Engineer: The target is a secretion system C-terminal sorting domain-containing protein from Prolixibacteraceae, and the design is a 91-residue minibinder.

Target: MHEKGISLNWSGTVTGINPEITRSNAIVVYPNPGNGIFTVLGANIISLKVTNLSGKVICTSQTPVFDLSNQPIGIYFVSVKTDRTTVVRKIILN

Starting design: MSKKKFKNDEEELKEIFGSKGGQAKKFEKIMKKIGDDPEKIKKMKKVIEEMEKNAEKYGGPEEIVEVFKTMSLEKIKNAMQLLIDNHEKMK

How does the binder sit?

Analyst: Every structure and outcome here is a computed prediction of binding, with nothing measured. Binder helices 3, 4 and 5 lie against the target's strands and adjoining loops. The binder's Met51, Ile64 and Leu83 gather around target Tyr30, while Ile64, Val67, Phe68 and Leu83 cover target Leu41. Binder Lys75 and Asn86 hydrogen-bond to target Asn44 and Thr39, respectively.

Engineer: In helix 3, the binder's Tyr58 rests against target Asn32 and Pro33. What does Y58D do?

Analyst: Predicted affinity falls. Aspartate only grazes those residues, probably because a short, charged side chain cannot replace the broad surface a ring offers this loop. Tyr58 stays.

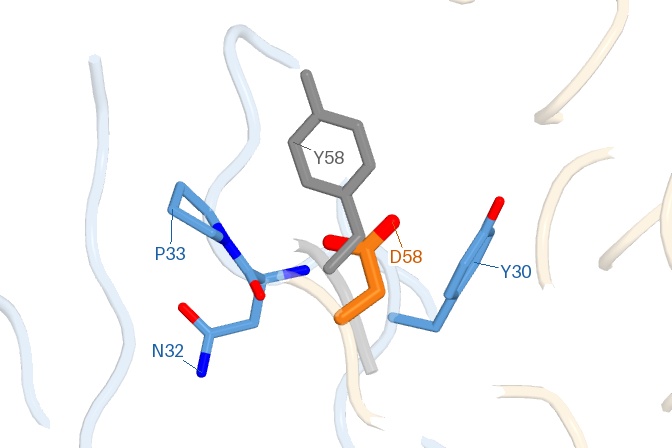
Y58D near target Tyr30, Asn32 and Pro33, with the old binder overlaid on the new pose, the old side chain gray, the new one orange and target residues blue. Here and below, any dashes link polar atoms that lie close in one sampled model; some don't hold up in repeat predictions, and the text doesn't count them.

Engineer: Binder Lys75, in helix 5, has that hydrogen bond to target Asn44. What about K75Q?

Analyst: Predicted affinity rises, and K75Q enters the working design. Glutamine keeps the bond, while binder Phe68 loses touch with target Leu41. A neutral amide may suit this spot better than a charge, but the contacts don't explain the gain.

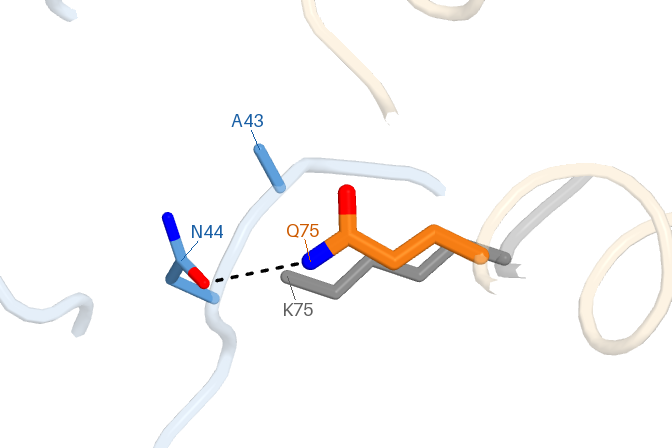
K75Q beside target Ala43 and Asn44.

Engineer: On the same helix, Ala79 just brushes target Leu41. How does A79N fare?

Analyst: It raises predicted affinity and is carried forward. Asparagine lies against Leu41 and hydrogen-bonds to the backbone of target Gly42, so it likely supplies a polar partner that alanine cannot. Neighboring contacts shift too: binder Phe68 replaces Val67 on Leu41, Asn86 trades target Ile37 for Val65, and Gln75 loses its bond to Asn44.

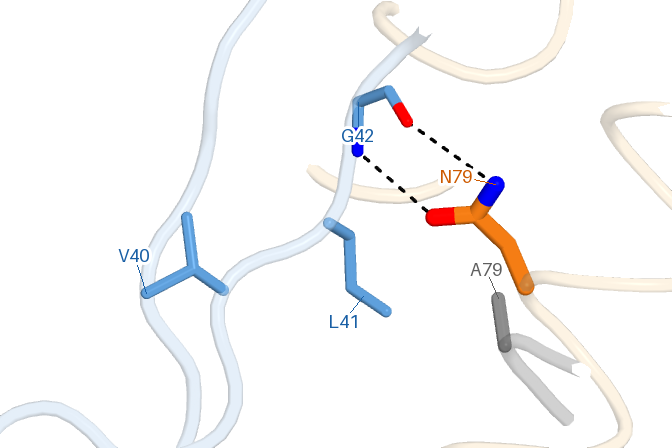
A79N with target Val40, Leu41 and Gly42.

Engineer: Glu66, in binder helix 4, has no lasting contact with the target. Does E66Q matter?

Analyst: Predicted affinity is about the same, so Glu66 remains. Glutamine finds no partner either, and although binder Thr70 loses contact with target Arg23, the charge here seems unimportant.

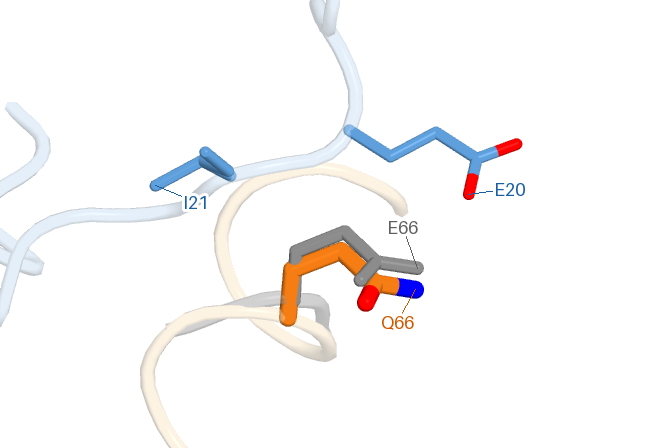
E66Q near target Glu20 and Ile21.

Engineer: Its neighbor Val67 sits against target Ala26, Ile27 and Val28. What happens with V67M?

Analyst: There is little change in predicted affinity, and the working design keeps valine. Methionine holds those contacts and reaches target Leu41. Binder Leu82 also meets Leu41 while Phe68 leaves it, so the packing may simply be redistributed.

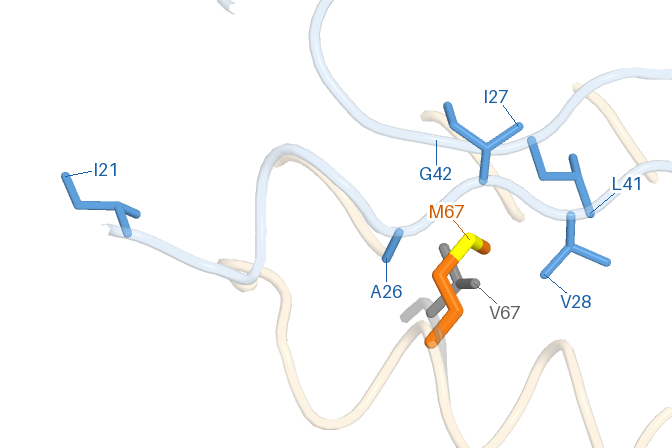
V67M among target Ala26, Ile27, Val28 and Leu41.

Engineer: Met71, in the binder loop after helix 4, touches target Gly42. And M71F?

Analyst: Predicted affinity holds steady, so Met71 stays. The ring covers Gly42 and Ala43, but binder Val67 loses target Ile27. This edge appears to accept either hydrophobic side chain.

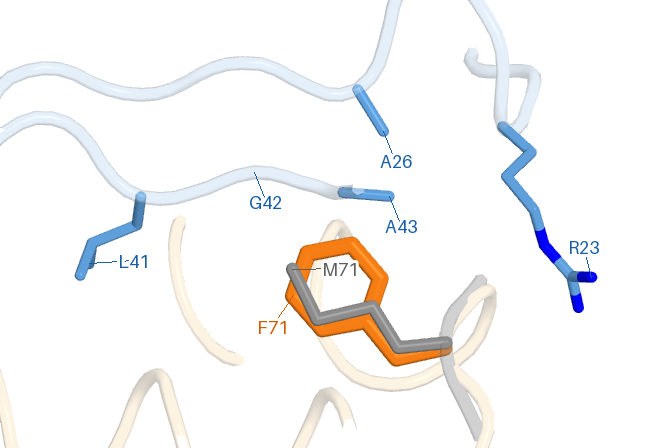
M71F near target Leu41, Gly42 and Ala43.

Engineer: Back in helix 4, Glu63 leans on target Val28. What comes of E63G?

Analyst: It leaves predicted affinity roughly level and is not kept. Glycine hardly reaches Val28, which suggests the glutamate's contact contributes little.

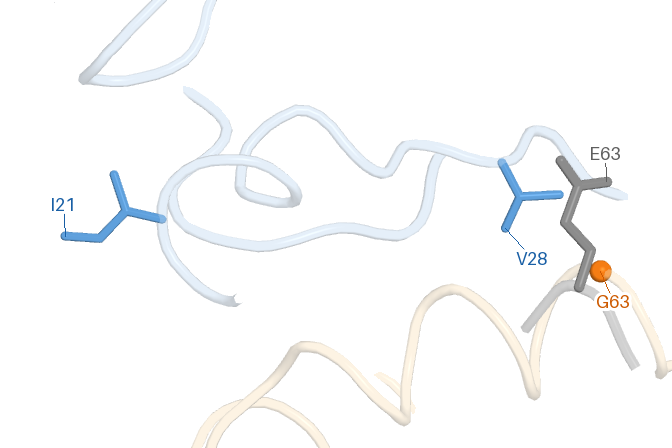
E63G beside target Ile21 and Val28.

Engineer: Binder Asn79 touches target Leu41 and bonds to the Gly42 backbone. What does N79F do?

Analyst: Predicted affinity falls sharply, so Asn79 remains. Phenylalanine contacts target Leu41, Gly42 and Pro64, and binder Val67, Asn86 and Lys89 gain contacts too. But the ring cannot make the backbone hydrogen bond, and the added packing apparently fails to make up for that.

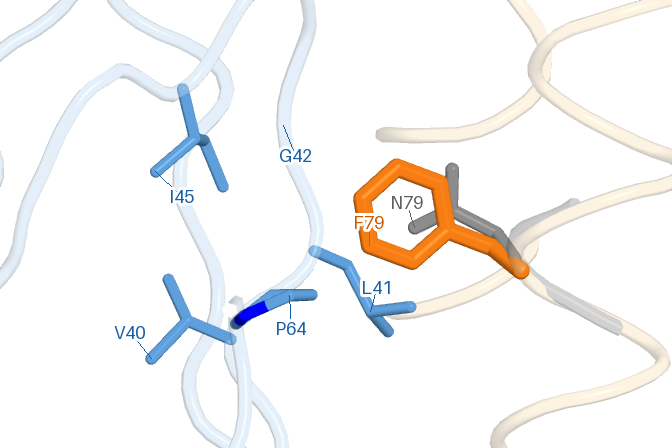
N79F near target Leu41, Gly42 and Pro64, with the old binder overlaid on the new pose.

Engineer: Binder Val67 still lies on target Ala26, Ile27 and Val28. How about V67Y?

Analyst: A large fall in predicted affinity follows, and valine stays. No reliable pose emerges, so new contacts can't be assigned. Since flexible methionine is tolerated, the trouble may be tyrosine's rigid bulk or its hydroxyl in a hydrophobic patch.

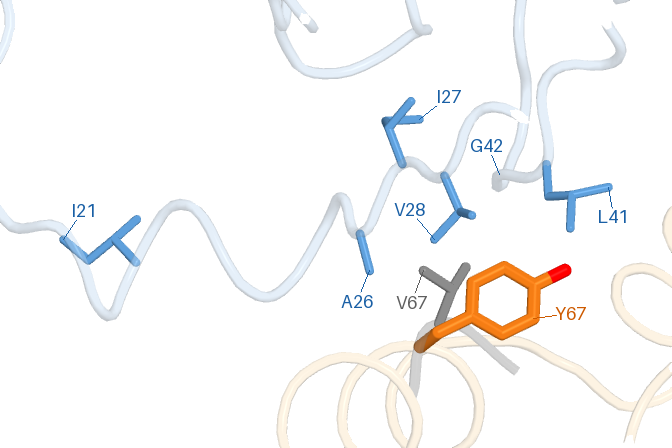
V67Y with target Ala26, Ile27, Val28 and Leu41.

Engineer: In helix 5, Asn86 hydrogen-bonds to target Thr39 and touches Val65. What is the effect of N86Q?

Analyst: Predicted affinity rises, and the working design takes on Gln86. It keeps the Thr39 bond, adds one to the backbone of target Ile37, and nestles against Tyr30, Pro31 and Thr39. The extra methylene probably lets the amide reach both partners. Binder Leu82, Leu83 and Lys89 also pick up target Leu41, Tyr30 and Ile37, respectively.

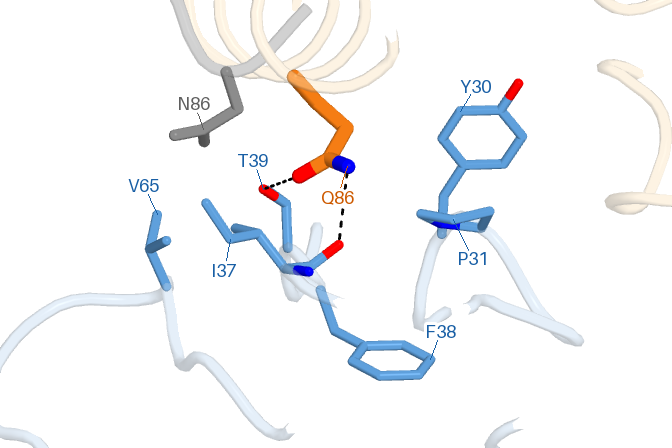
N86Q among target Tyr30, Pro31, Ile37 and Thr39.

Engineer: Binder Leu83, on that helix, now presses against target Tyr30. What about L83Q?

Analyst: Predicted affinity falls steeply, and the complex has no dependable pose. A polar amide is likely a poor substitute for leucine in the hydrophobic cluster around that ring. Leu83 is retained.

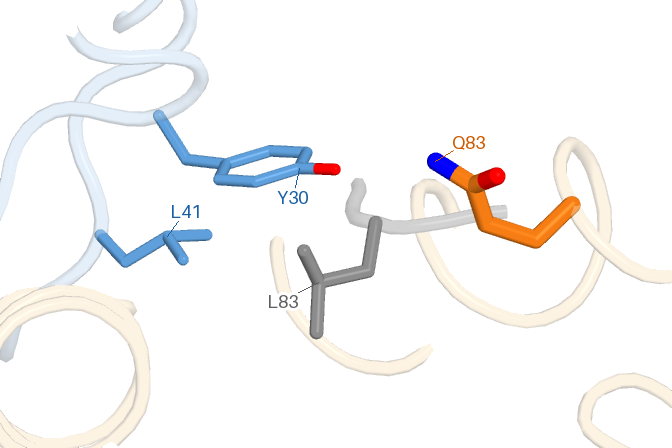
L83Q near target Tyr30 and Leu41, with the variant overlaid on the earlier design's pose.

Engineer: Returning to binder Asn79, with its Leu41 contact and Gly42 bond on the target, how does N79L do?

Analyst: It brings a large fall in predicted affinity, with no trustworthy pose, so asparagine stays. Leucine is close to asparagine in size, which argues against bulk alone as the problem. Alanine, phenylalanine and leucine all lack a side chain that can bond to Gly42, and the larger two may also bury that backbone without a partner.

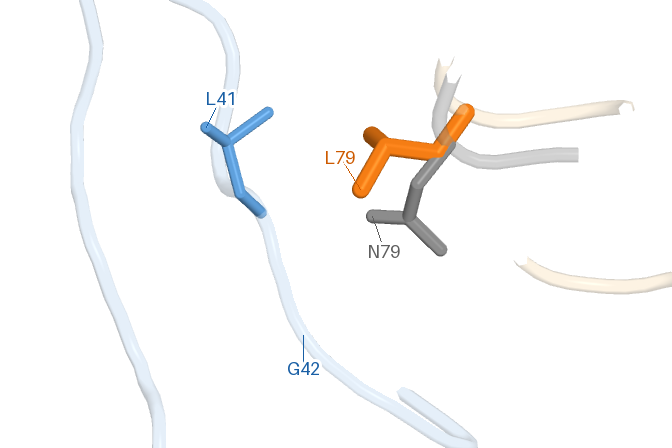
N79L beside target Leu41 and Gly42.

Engineer: Asp36 lies in a binder loop and makes no persistent target contact. What does D36M change?

Analyst: Predicted affinity barely moves, and the mutation is left out. Methionine also stays clear of the target, so it presumably has nothing there to cover.

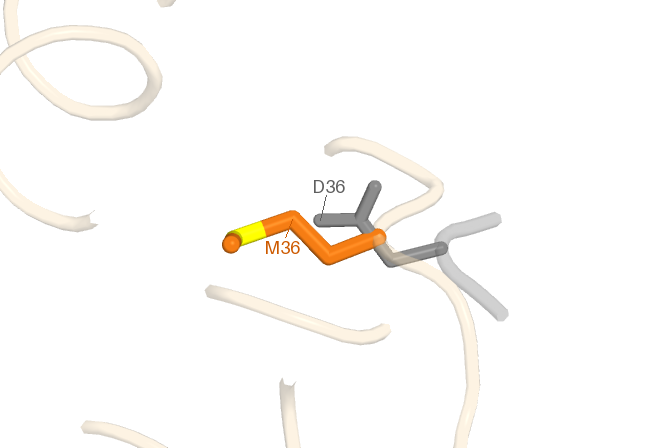
D36M, with no target residue close enough to draw.

Engineer: Next to it, Gly35 is also off the interface. And G35K?

Analyst: The design is essentially unchanged in predicted affinity, so Gly35 stays. Lysine forms no stable contact, and the loop seems too distant for the added charge to matter.

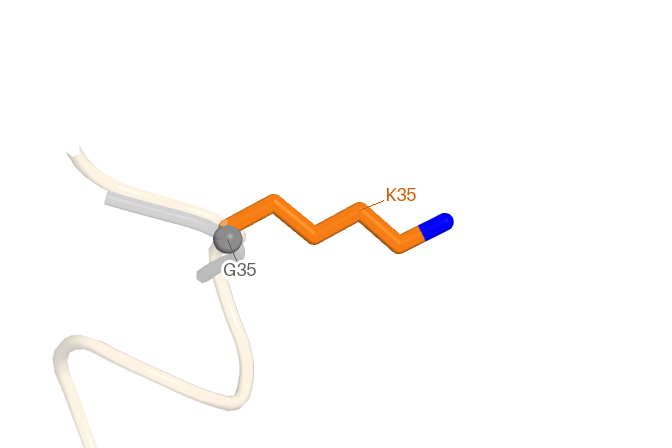
G35K, with the old binder overlaid on the new pose and no target residue close enough to draw.

Engineer: Met51, in binder helix 3, lies against target Tyr30. What happens with M51H?

Analyst: Predicted affinity falls a long way, and methionine is kept. Histidine still touches Tyr30 and even hydrogen-bonds to it. However, binder Tyr58 loses its contact with target Pro31 and its backbone-to-backbone bond with Asn32, and Leu82 comes off target Leu41. A rigid, polar ring may disturb packing that pliable methionine supports.

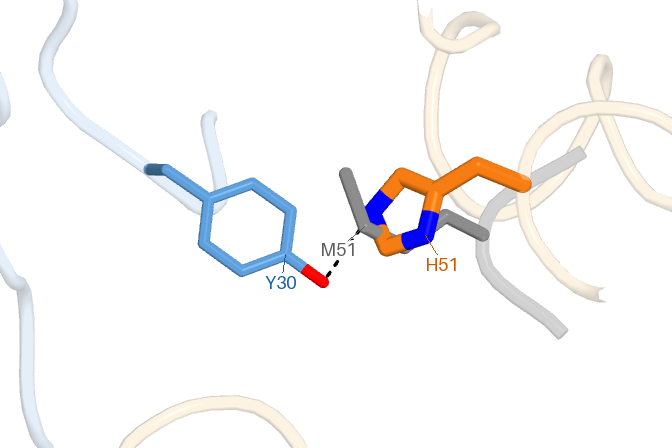
M51H beside target Tyr30.

Engineer: Leu13, in binder helix 1, has no regular contact with the target. What does L13I do?

Analyst: Predicted affinity rises, so L13I joins the working design. Isoleucine makes no steady target contact either. An effect on the binder's own packing is possible, but the interface offers no explanation.

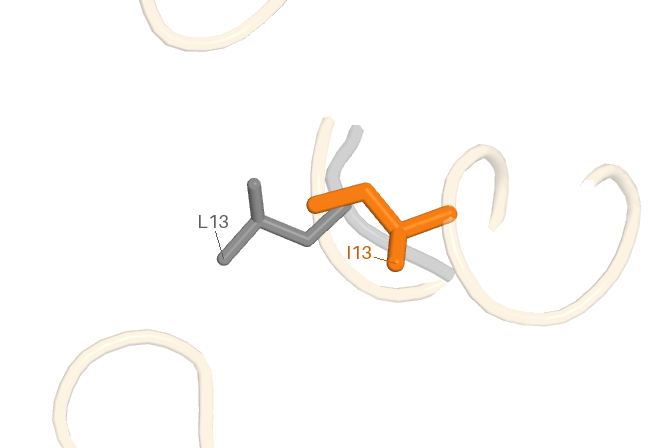
L13I, with no target residue close enough to draw.

Engineer: Which design comes out best overall?

Analyst: The one carrying L13I, K75Q, A79N and N86Q. Its predicted affinity is far above that of the start, and its interface is modelled with confidence.

Final design: MSKKKFKNDEEEIKEIFGSKGGQAKKFEKIMKKIGDDPEKIKKMKKVIEEMEKNAEKYGGPEEIVEVFKTMSLEQIKNNMQLLIDQHEKMK

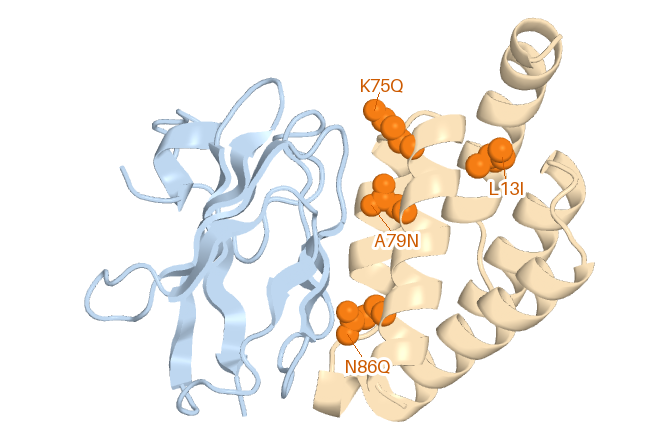
The whole final complex, with the target pale blue, the binder pale orange and side chains that differ from the start as orange spheres.

Engineer: So what does this target want from a binder?

Analyst: The predictions favor hydrophobic cover over target Tyr30 and Leu41, supplied by binder Met51, Ile64, Leu82 and Leu83, though Ile64 and Leu82 are untested by mutation. Binder Tyr58 is preferred to aspartate along the target loop from Pro31 to Pro33, and valine or methionine suits position 67, against target Ala26 and Val28.

Around that center, they favor amides of the right reach: binder Asn79 for the target's Gly42 backbone, and Gln86 for Thr39 and the Ile37 backbone. Gln75, which ends up against target Ala43, and Ile13 are also favored, for less clear reasons. Binder positions 35, 36, 63, 66 and 71 tolerate the changes tried.

The predictions argue against polar replacements such as histidine at 51 or glutamine at 83, tyrosine at 67, and hydrophobic side chains at 79, even when the change adds a contact or a hydrogen bond.